Reading a nanobody interface on a CBS domain-containing protein, one swap at a time

The surface this binder covers is mostly aromatic, with acidic residues set among the rings and a positively charged patch at one edge. It belongs to a CBS domain-containing protein from Actinomycetota, and the sequence shown may be one domain of it. The binder is a nanobody, a single antibody domain that grips with three loops, CDR1 to CDR3, helped here by a few framework residues. Everything below, structures and outcomes alike, is computed; nothing has been measured, and whether any of these designs really binds is unknown.

Target: MFVQDIMVSDLVTIGPSASIADAAAVMLQKGTTSLFVTHSDKLLGIITDSDILYSVVAQGFAPTEHQIWEFMDFNPPIANPGMDILALISLMDRYRLTKLPVIEEGKLIGTVTLADIAAKLDLM
Starting binder: QVQLVESGGGLVQAGGSLRLSCAASGFTFGINSYHWYRQAPGKEREWVAAIAVGNDLTHYADSVKGRFTISRDNAKNTVYLQMNSLKPEDTAVYYCNVRVLVRPRIREMYWGQGTQVTVSS

Numbering runs sequentially along each chain as shown. On the target, the aromatic part includes Phe61, Trp69, Phe71 and Phe74, the acids are Asp51, Glu70 and Asp73, and the positive edge holds Arg94 and Arg96 around Tyr95. In the starting model, the binder's CDR1 and CDR2 lie mainly over Phe74 and Asn75, framework residues Tyr37 and Trp47 cover Trp69, and CDR3 reaches toward the acids and the positive edge. Each mutant below is compared with the running best, which at first is the starting binder. Try answering each question before reading on.

1. Thr58 sits in CDR2, where its backbone hydrogen-bonds to the target's Lys42. T58F puts a large aromatic side chain there. Quick sanity check on T58F: gain, loss, or wash? Prediction: Gain, a plain one, and the mutant becomes the running best. Phe58 itself only grazes Lys42. Elsewhere, the binder's Asn55 picks up a hydrogen bond to the backbone of Pro76 and a contact with Ile78, while Met109 lets go of Phe71. These changes are mixed, so the contacts don't settle why the swap helps.

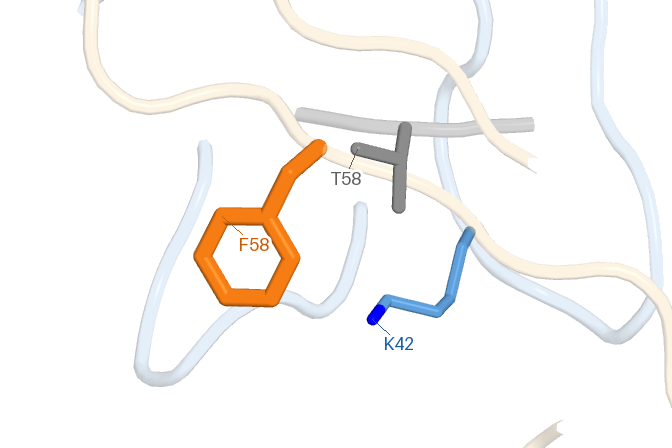
Close-up of T58F, with the old side chain in gray, the new one in orange and the target's Lys42 in blue. These views use one predicted model apiece and draw its polar contacts as dashes; some don't hold up in repeat predictions, and the text doesn't count them.

2. Two swaps come together: A52V in CDR2 and R107H in CDR3. Ala52 rests against the target's Asn75. Arg107 forms a salt bridge with Asp51, hydrogen-bonds to the backbone of Phe71 and lies against Asp73. Does the A52V + R107H mutant bind the target less well than the running best? Prediction: Yes, far less well, so the running best stays. The model can't place this mutant with confidence, which leaves no new contacts to interpret. Nor can the loss be assigned to either swap.

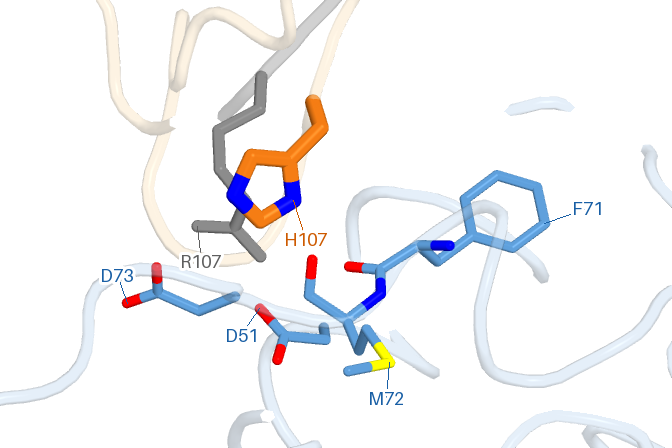
Close-up of R107H from the double mutant, laid onto the earlier design's pose, with the target's Asp51, Phe71, Met72 and Asp73.

3. A52T tries position 52 alone, exchanging alanine, which touches the target's Asn75, for the slightly larger and more polar threonine. Does A52T weaken the interaction between the binder and the target? Prediction: Yes, it weakens it greatly, and the running best is kept. Thr52 now leans on Phe74, and the whole pose shifts. The binder's Asn32 loses its hydrogen bonds to Asp73 and Asn75, and Gly54 loses its own to Asn75. Perhaps even this little extra bulk is poorly tolerated here.

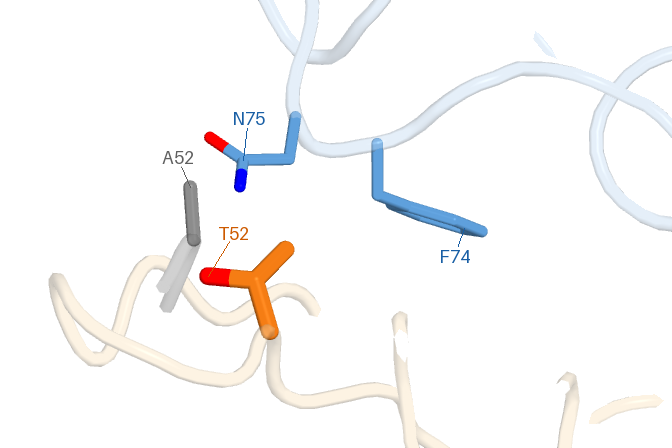
Close-up of A52T, with the target's Phe74 and Asn75.

4. Arg99, in CDR3, makes only glancing contact with the target's Trp69, Glu70 and Phe74. R99F trades its positive charge for an aromatic ring. Tell me whether the R99F mutant gains or loses affinity for the target. Prediction: It gains affinity, plainly, and takes over as the running best. Phe99 settles against Ser55 and Phe71 as the pose shifts. Tyr37 gains a hydrogen bond to Glu70, His35 moves from Phe74 to Glu70, and Ser33 now meets Phe74; contacts from Asn32 and Ala52 to Asn75 are lost. A nonpolar side chain probably suits the neighborhood of Phe71 better than a charged one.

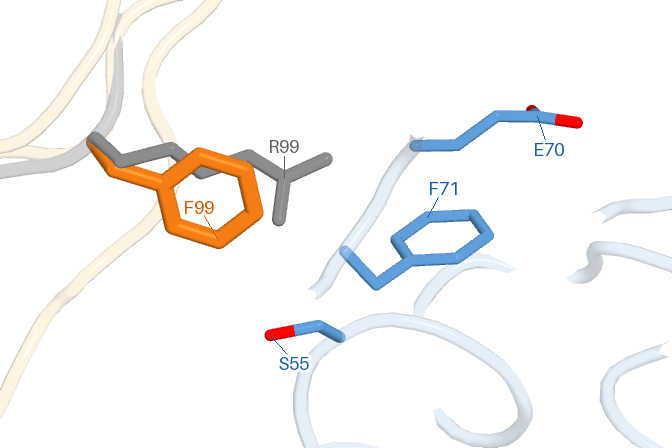
Close-up of R99F, with the old binder laid onto the new pose and the target's Ser55, Glu70 and Phe71.

5. Two CDR3 swaps arrive together: L101R and R105W. Leu101 has no steady contact with the target, while Arg105 forms a salt bridge with Asp73 and also touches Tyr95 and Leu97. Which direction does binding move with L101R + R105W? Prediction: Upward, plainly, and both swaps are carried forward. Arg101 now makes a salt bridge with Asp73, as does Arg107, and Trp105 lies against Tyr95 and Arg96. Pro104 also meets Arg94, and Met109 meets Ser55, though Arg107 gives up a hydrogen bond to the backbone of Met72. Tryptophan is a natural partner for Tyr95, which may help, but the pair shares the credit.

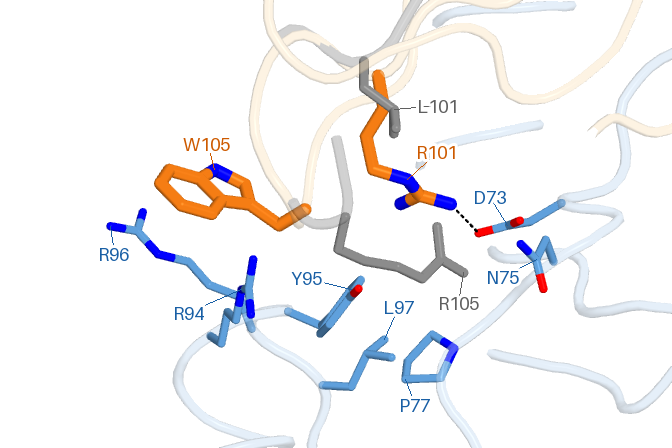
Close-up of L101R + R105W, with the target's Asp73, Asn75, Pro77, Arg94, Tyr95, Arg96 and Leu97.

6. His59, in CDR2, both hydrogen-bonds to the target's Trp69 and packs against it. H59K replaces it with a longer, positively charged chain. Determine whether binding rises after H59K. Prediction: No, it falls, and the running best is unchanged. Lys59 still rests on Trp69, but the hydrogen bond is gone. The likely cost is losing an aromatic ring that can also hydrogen-bond to this tryptophan.

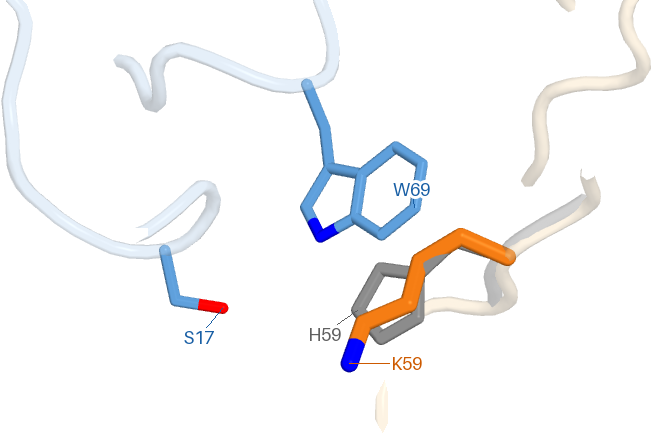
Close-up of H59K, with the target's Ser17 and Trp69.

7. W105G and M109F are tried together in CDR3. Trp105 covers the target's Tyr95 and Arg96; Met109 touches Ser55, Gln59 and Phe71. Quick sanity check on W105G + M109F: gain, loss, or wash? Prediction: Loss, a plain one, so neither swap is kept. Gly105 scarcely reaches Arg94 and Tyr95, and Phe109 keeps Ser55 and Gln59 but not Phe71. Arg101 and Arg107 gain hydrogen bonds to the backbones of Asn75 and Met72, while Tyr37 leaves Phe61 and Phe99 leaves Ser55. Glycine has no side chain with which to cover Tyr95, a plausible part of the loss, though the two swaps aren't separated.

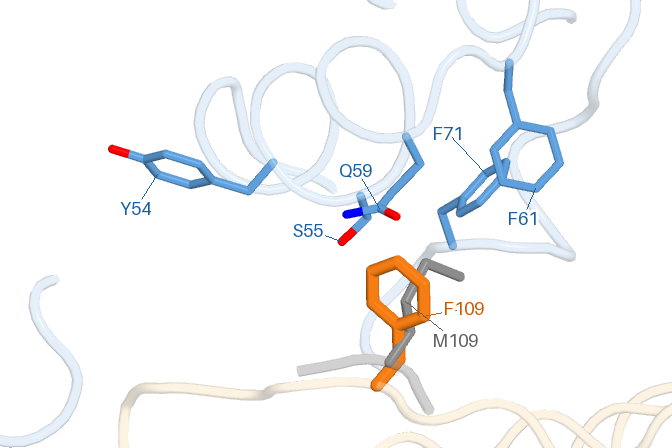
Close-up of M109F from the double mutant, with the target's Tyr54, Ser55, Gln59, Phe61 and Phe71.

8. F99G strips the side chain from position 99, where the phenylalanine lies against the target's Ser55 and Phe71. Does the F99G mutant bind the target less well than the running best? Prediction: Yes, plainly less well, and the running best stands. Gly99 keeps no steady contact. Tyr37 also loses Phe61, and Met109 loses Ser55 and Gln59. New hydrogen bonds from Asn32 and Arg101 to the backbones of Phe74 and Asn75 don't make up for it. The simplest inference is that nonpolar bulk is missed here.

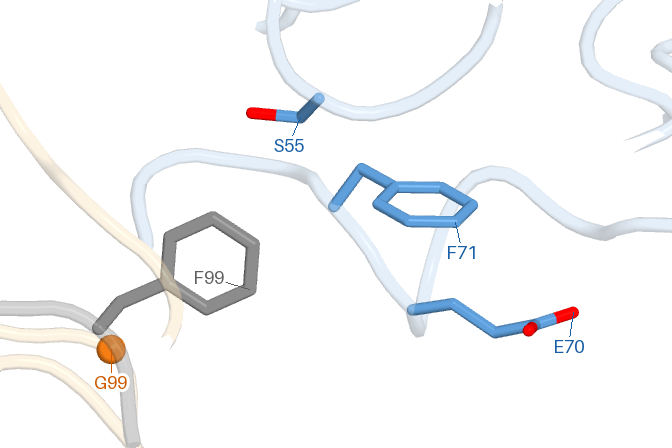
Close-up of F99G, with the target's Ser55, Glu70 and Phe71.

9. S33D in CDR1 is paired with F99Y in CDR3. Ser33 touches the target's Phe74, and Phe99 touches Ser55 and Phe71. Does S33D + F99Y weaken the interaction between the binder and the target? Prediction: Yes, it plainly weakens the interaction, and the running best is retained. Asp33 still meets Phe74 but brings its negative charge close to Asp73, while Tyr99 only skims Ser55, Glu70 and Phe71. Asn32 gains a backbone hydrogen bond to Asn75. Repulsion between the two acids is a likely contributor, but the pair can't be pulled apart.

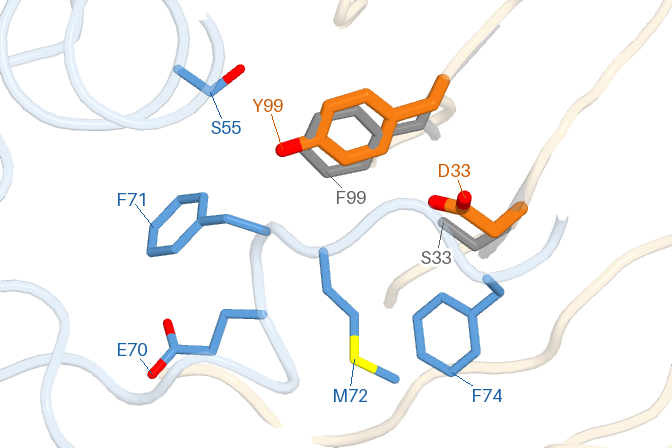
Close-up of S33D + F99Y, with the target's Ser55, Glu70, Phe71, Met72 and Phe74.

10. W105R and R107N change CDR3 together. Trp105 covers the target's Tyr95 and Arg96. Arg107 makes salt bridges with Asp51 and Asp73 and hydrogen-bonds to the backbone of Phe71. Tell me whether the W105R + R107N mutant gains or loses affinity for the target. Prediction: It loses a great deal of affinity, so the running best remains. Arg105 hydrogen-bonds to Ser50 and touches Tyr95 and Leu97, Asn107 just brushes Ser55 and Asp73, and Phe99 drops Ser55. Giving up an aromatic side chain beside Tyr95 may hurt, but the swaps come as a pair and share the blame.

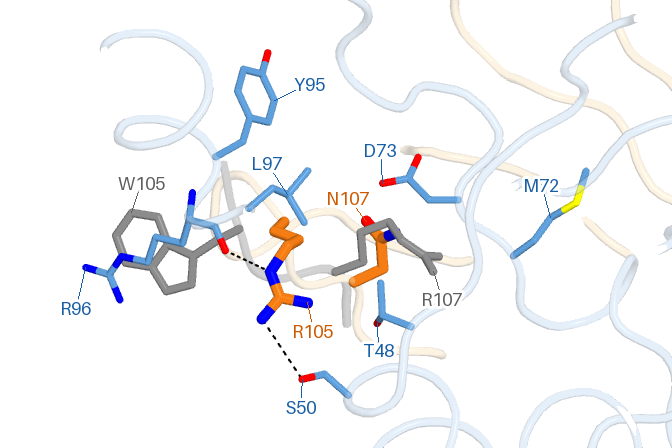
Close-up of W105R + R107N, with the target's Thr48, Ser50, Met72, Asp73, Tyr95, Arg96 and Leu97.

11. F99V keeps position 99 nonpolar but makes it smaller than the phenylalanine that meets the target's Ser55 and Phe71. Which direction does binding move with F99V? Prediction: Nowhere; it stays about flat, and the running best is kept. Val99 has no steady contact and Met109 loses Gln59, while Arg101 gains a hydrogen bond to the backbone of Asn75. The contacts alone would suggest a loss; perhaps remaining nonpolar is enough.

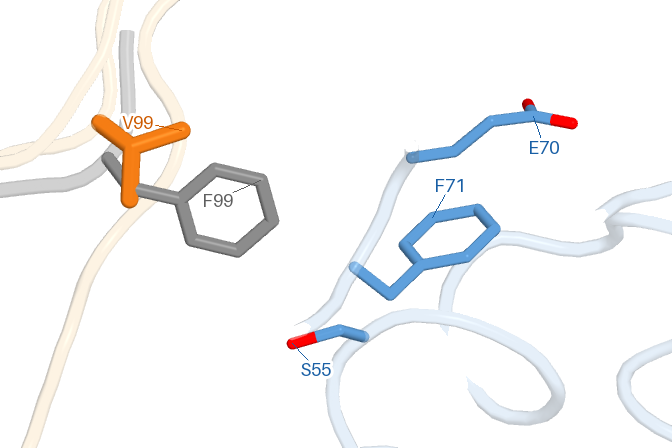
Close-up of F99V, with the target's Ser55, Glu70 and Phe71.

12. R101N removes the positive charge that forms a salt bridge with the target's Asp73. Determine whether binding rises after R101N. Prediction: No, it stays about flat, and the swap isn't adopted. Asn101 has no steady contact, though Asn32 gains a hydrogen bond to the backbone of Phe74. Arg107 also pairs with Asp73, which may be why the salt bridge from position 101 can be spared.

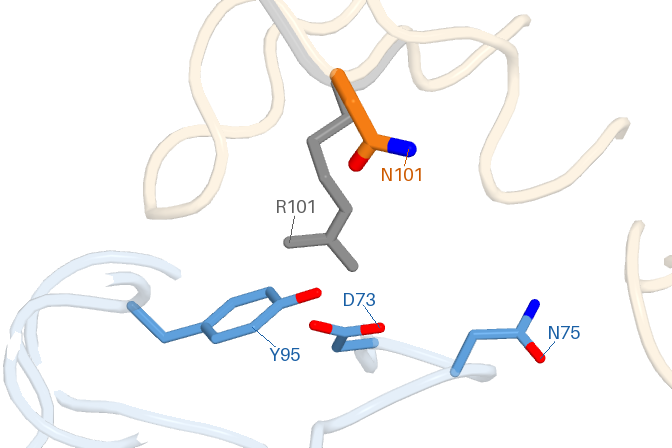
Close-up of R101N, with the target's Asp73, Asn75 and Tyr95.

13. S33I exchanges a small polar residue in CDR1, resting on the target's Phe74, for a bulkier, nonpolar one. Quick sanity check on S33I: gain, loss, or wash? Prediction: Loss, and a large one; the running best holds. Ile33 still touches Phe74, and the only recorded loss is Tyr37's contact with Phe61. That seems too little to explain so large a drop, though the added bulk may be unwelcome.

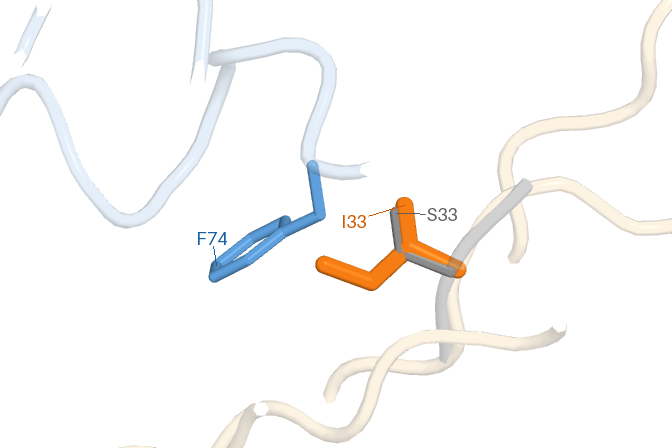
Close-up of S33I, with the target's Phe74.

14. F58W replaces one large aromatic residue with another in CDR2, where Phe58 makes only slight contact with the target's Trp69. Does the F58W mutant bind the target less well than the running best? Prediction: No, about equally well, and Phe58 stays. Trp58 touches Trp69 just as lightly, and Asn32 gains a hydrogen bond to the backbone of Phe74. With so similar a side chain and so little contact, a flat result is unsurprising.

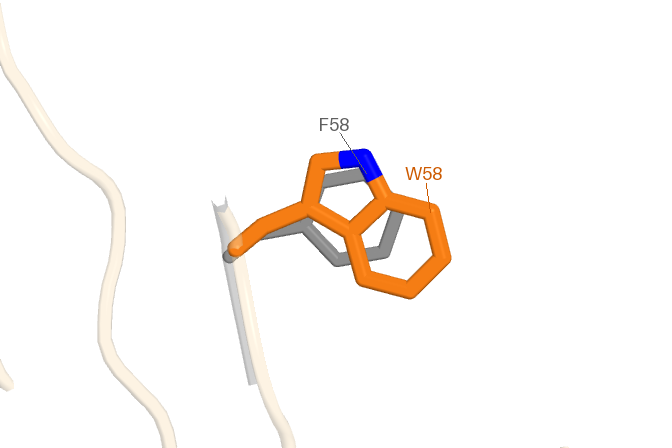
Close-up of F58W, with no target residue near enough to be drawn.

15. R107S removes the arginine that makes salt bridges with the target's Asp51 and Asp73 and hydrogen-bonds to the backbone of Phe71. Does R107S weaken the interaction between the binder and the target? Prediction: No, the interaction is essentially unaffected, and the running best stays. Ser107 has no steady contact, and Phe99, Pro104 and Trp105 lose Ser55, Arg94 and Arg96 in turn. Asn32 and Arg101 gain hydrogen bonds to Asn75, which may offset some of this, but the contacts don't fully explain the result.

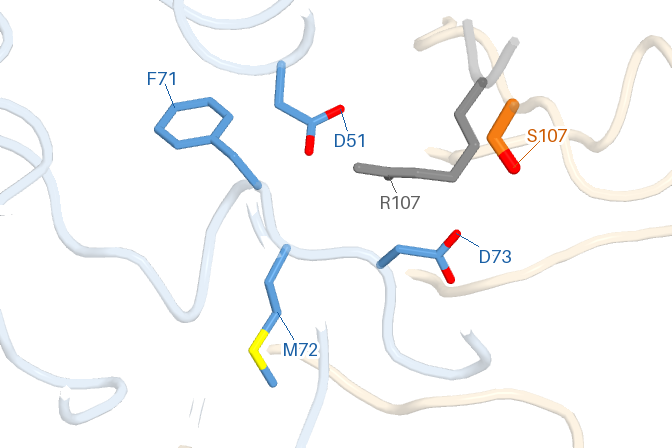
Close-up of R107S, with the target's Asp51, Phe71, Met72 and Asp73.

16. A52Y in CDR2 comes with M109N in CDR3. Ala52 now rests on the target's Phe74, and Met109 touches Ser55, Gln59 and Phe71. Tell me whether the A52Y + M109N mutant gains or loses affinity for the target. Prediction: It loses affinity, by a wide margin, and neither swap is kept. Tyr52 packs on Trp69 and Phe74 and hydrogen-bonds to the backbone of Trp69, yet Asn109 hardly meets Ser55 and Phe71. Asn32 trades Asp73 for the backbones of Met72 and Phe74, Ala50 gains Trp69, and Ser33 and Tyr37 lose Phe74 and Phe61. Polar asparagine is probably a poorer match for Phe71 than methionine, but the effects remain joined.

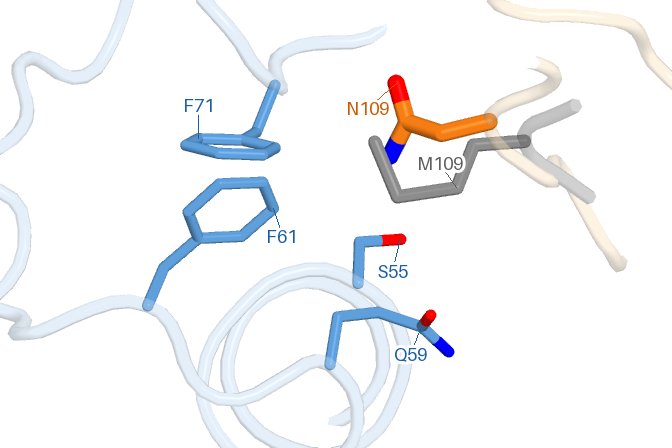
Close-up of M109N from the double mutant, with the target's Ser55, Gln59, Phe61 and Phe71.

The overall best is the running best from the fifth mutant, carrying T58F, R99F, L101R and R105W. It is predicted to bind far better than the starting binder, and its modelled interface is confident.

Final binder: QVQLVESGGGLVQAGGSLRLSCAASGFTFGINSYHWYRQAPGKEREWVAAIAVGNDLFHYADSVKGRFTISRDNAKNTVYLQMNSLKPEDTAVYYCNVFVRVRPWIREMYWGQGTQVTVSS

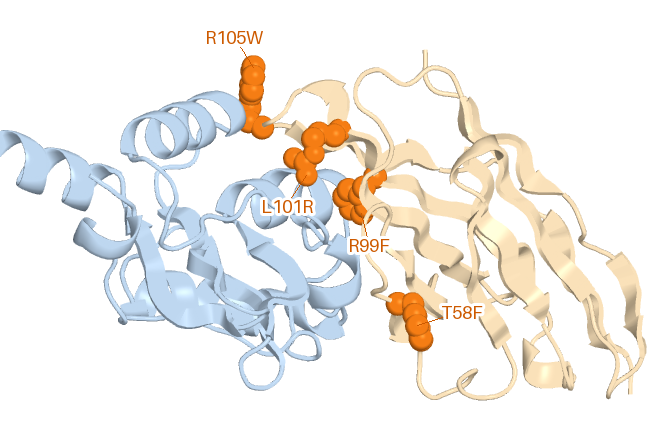
The whole final complex, with the target in pale blue, the binder in pale orange and the side chains that differ from the start as orange spheres.

What does this target want from a binder? The predictions favor nonpolar bulk at position 99, near Ser55 and Phe71: phenylalanine beats arginine, valine does about as well, and glycine does worse. They favor histidine over lysine at 59, against Trp69, and a large aromatic residue at 58, where phenylalanine and tryptophan come out alike. Tryptophan at 105 looks well suited to Tyr95 and Arg96, and methionine at 109 to Phe71, though both were tested only alongside other swaps.

Small residues are favored where CDR1 and CDR2 meet Phe74. Alanine at 52 is best left alone, since threonine by itself is predicted to cost a great deal. Serine at 33 is preferred to isoleucine, and an acid there risks repulsion from Asp73.

Salt bridges call for more caution. Arginines at 101 and 107 match the acids Asp51 and Asp73, yet losing either one alone is predicted to change little. The contacts that look strongest in a model aren't always the ones the predictions depend on.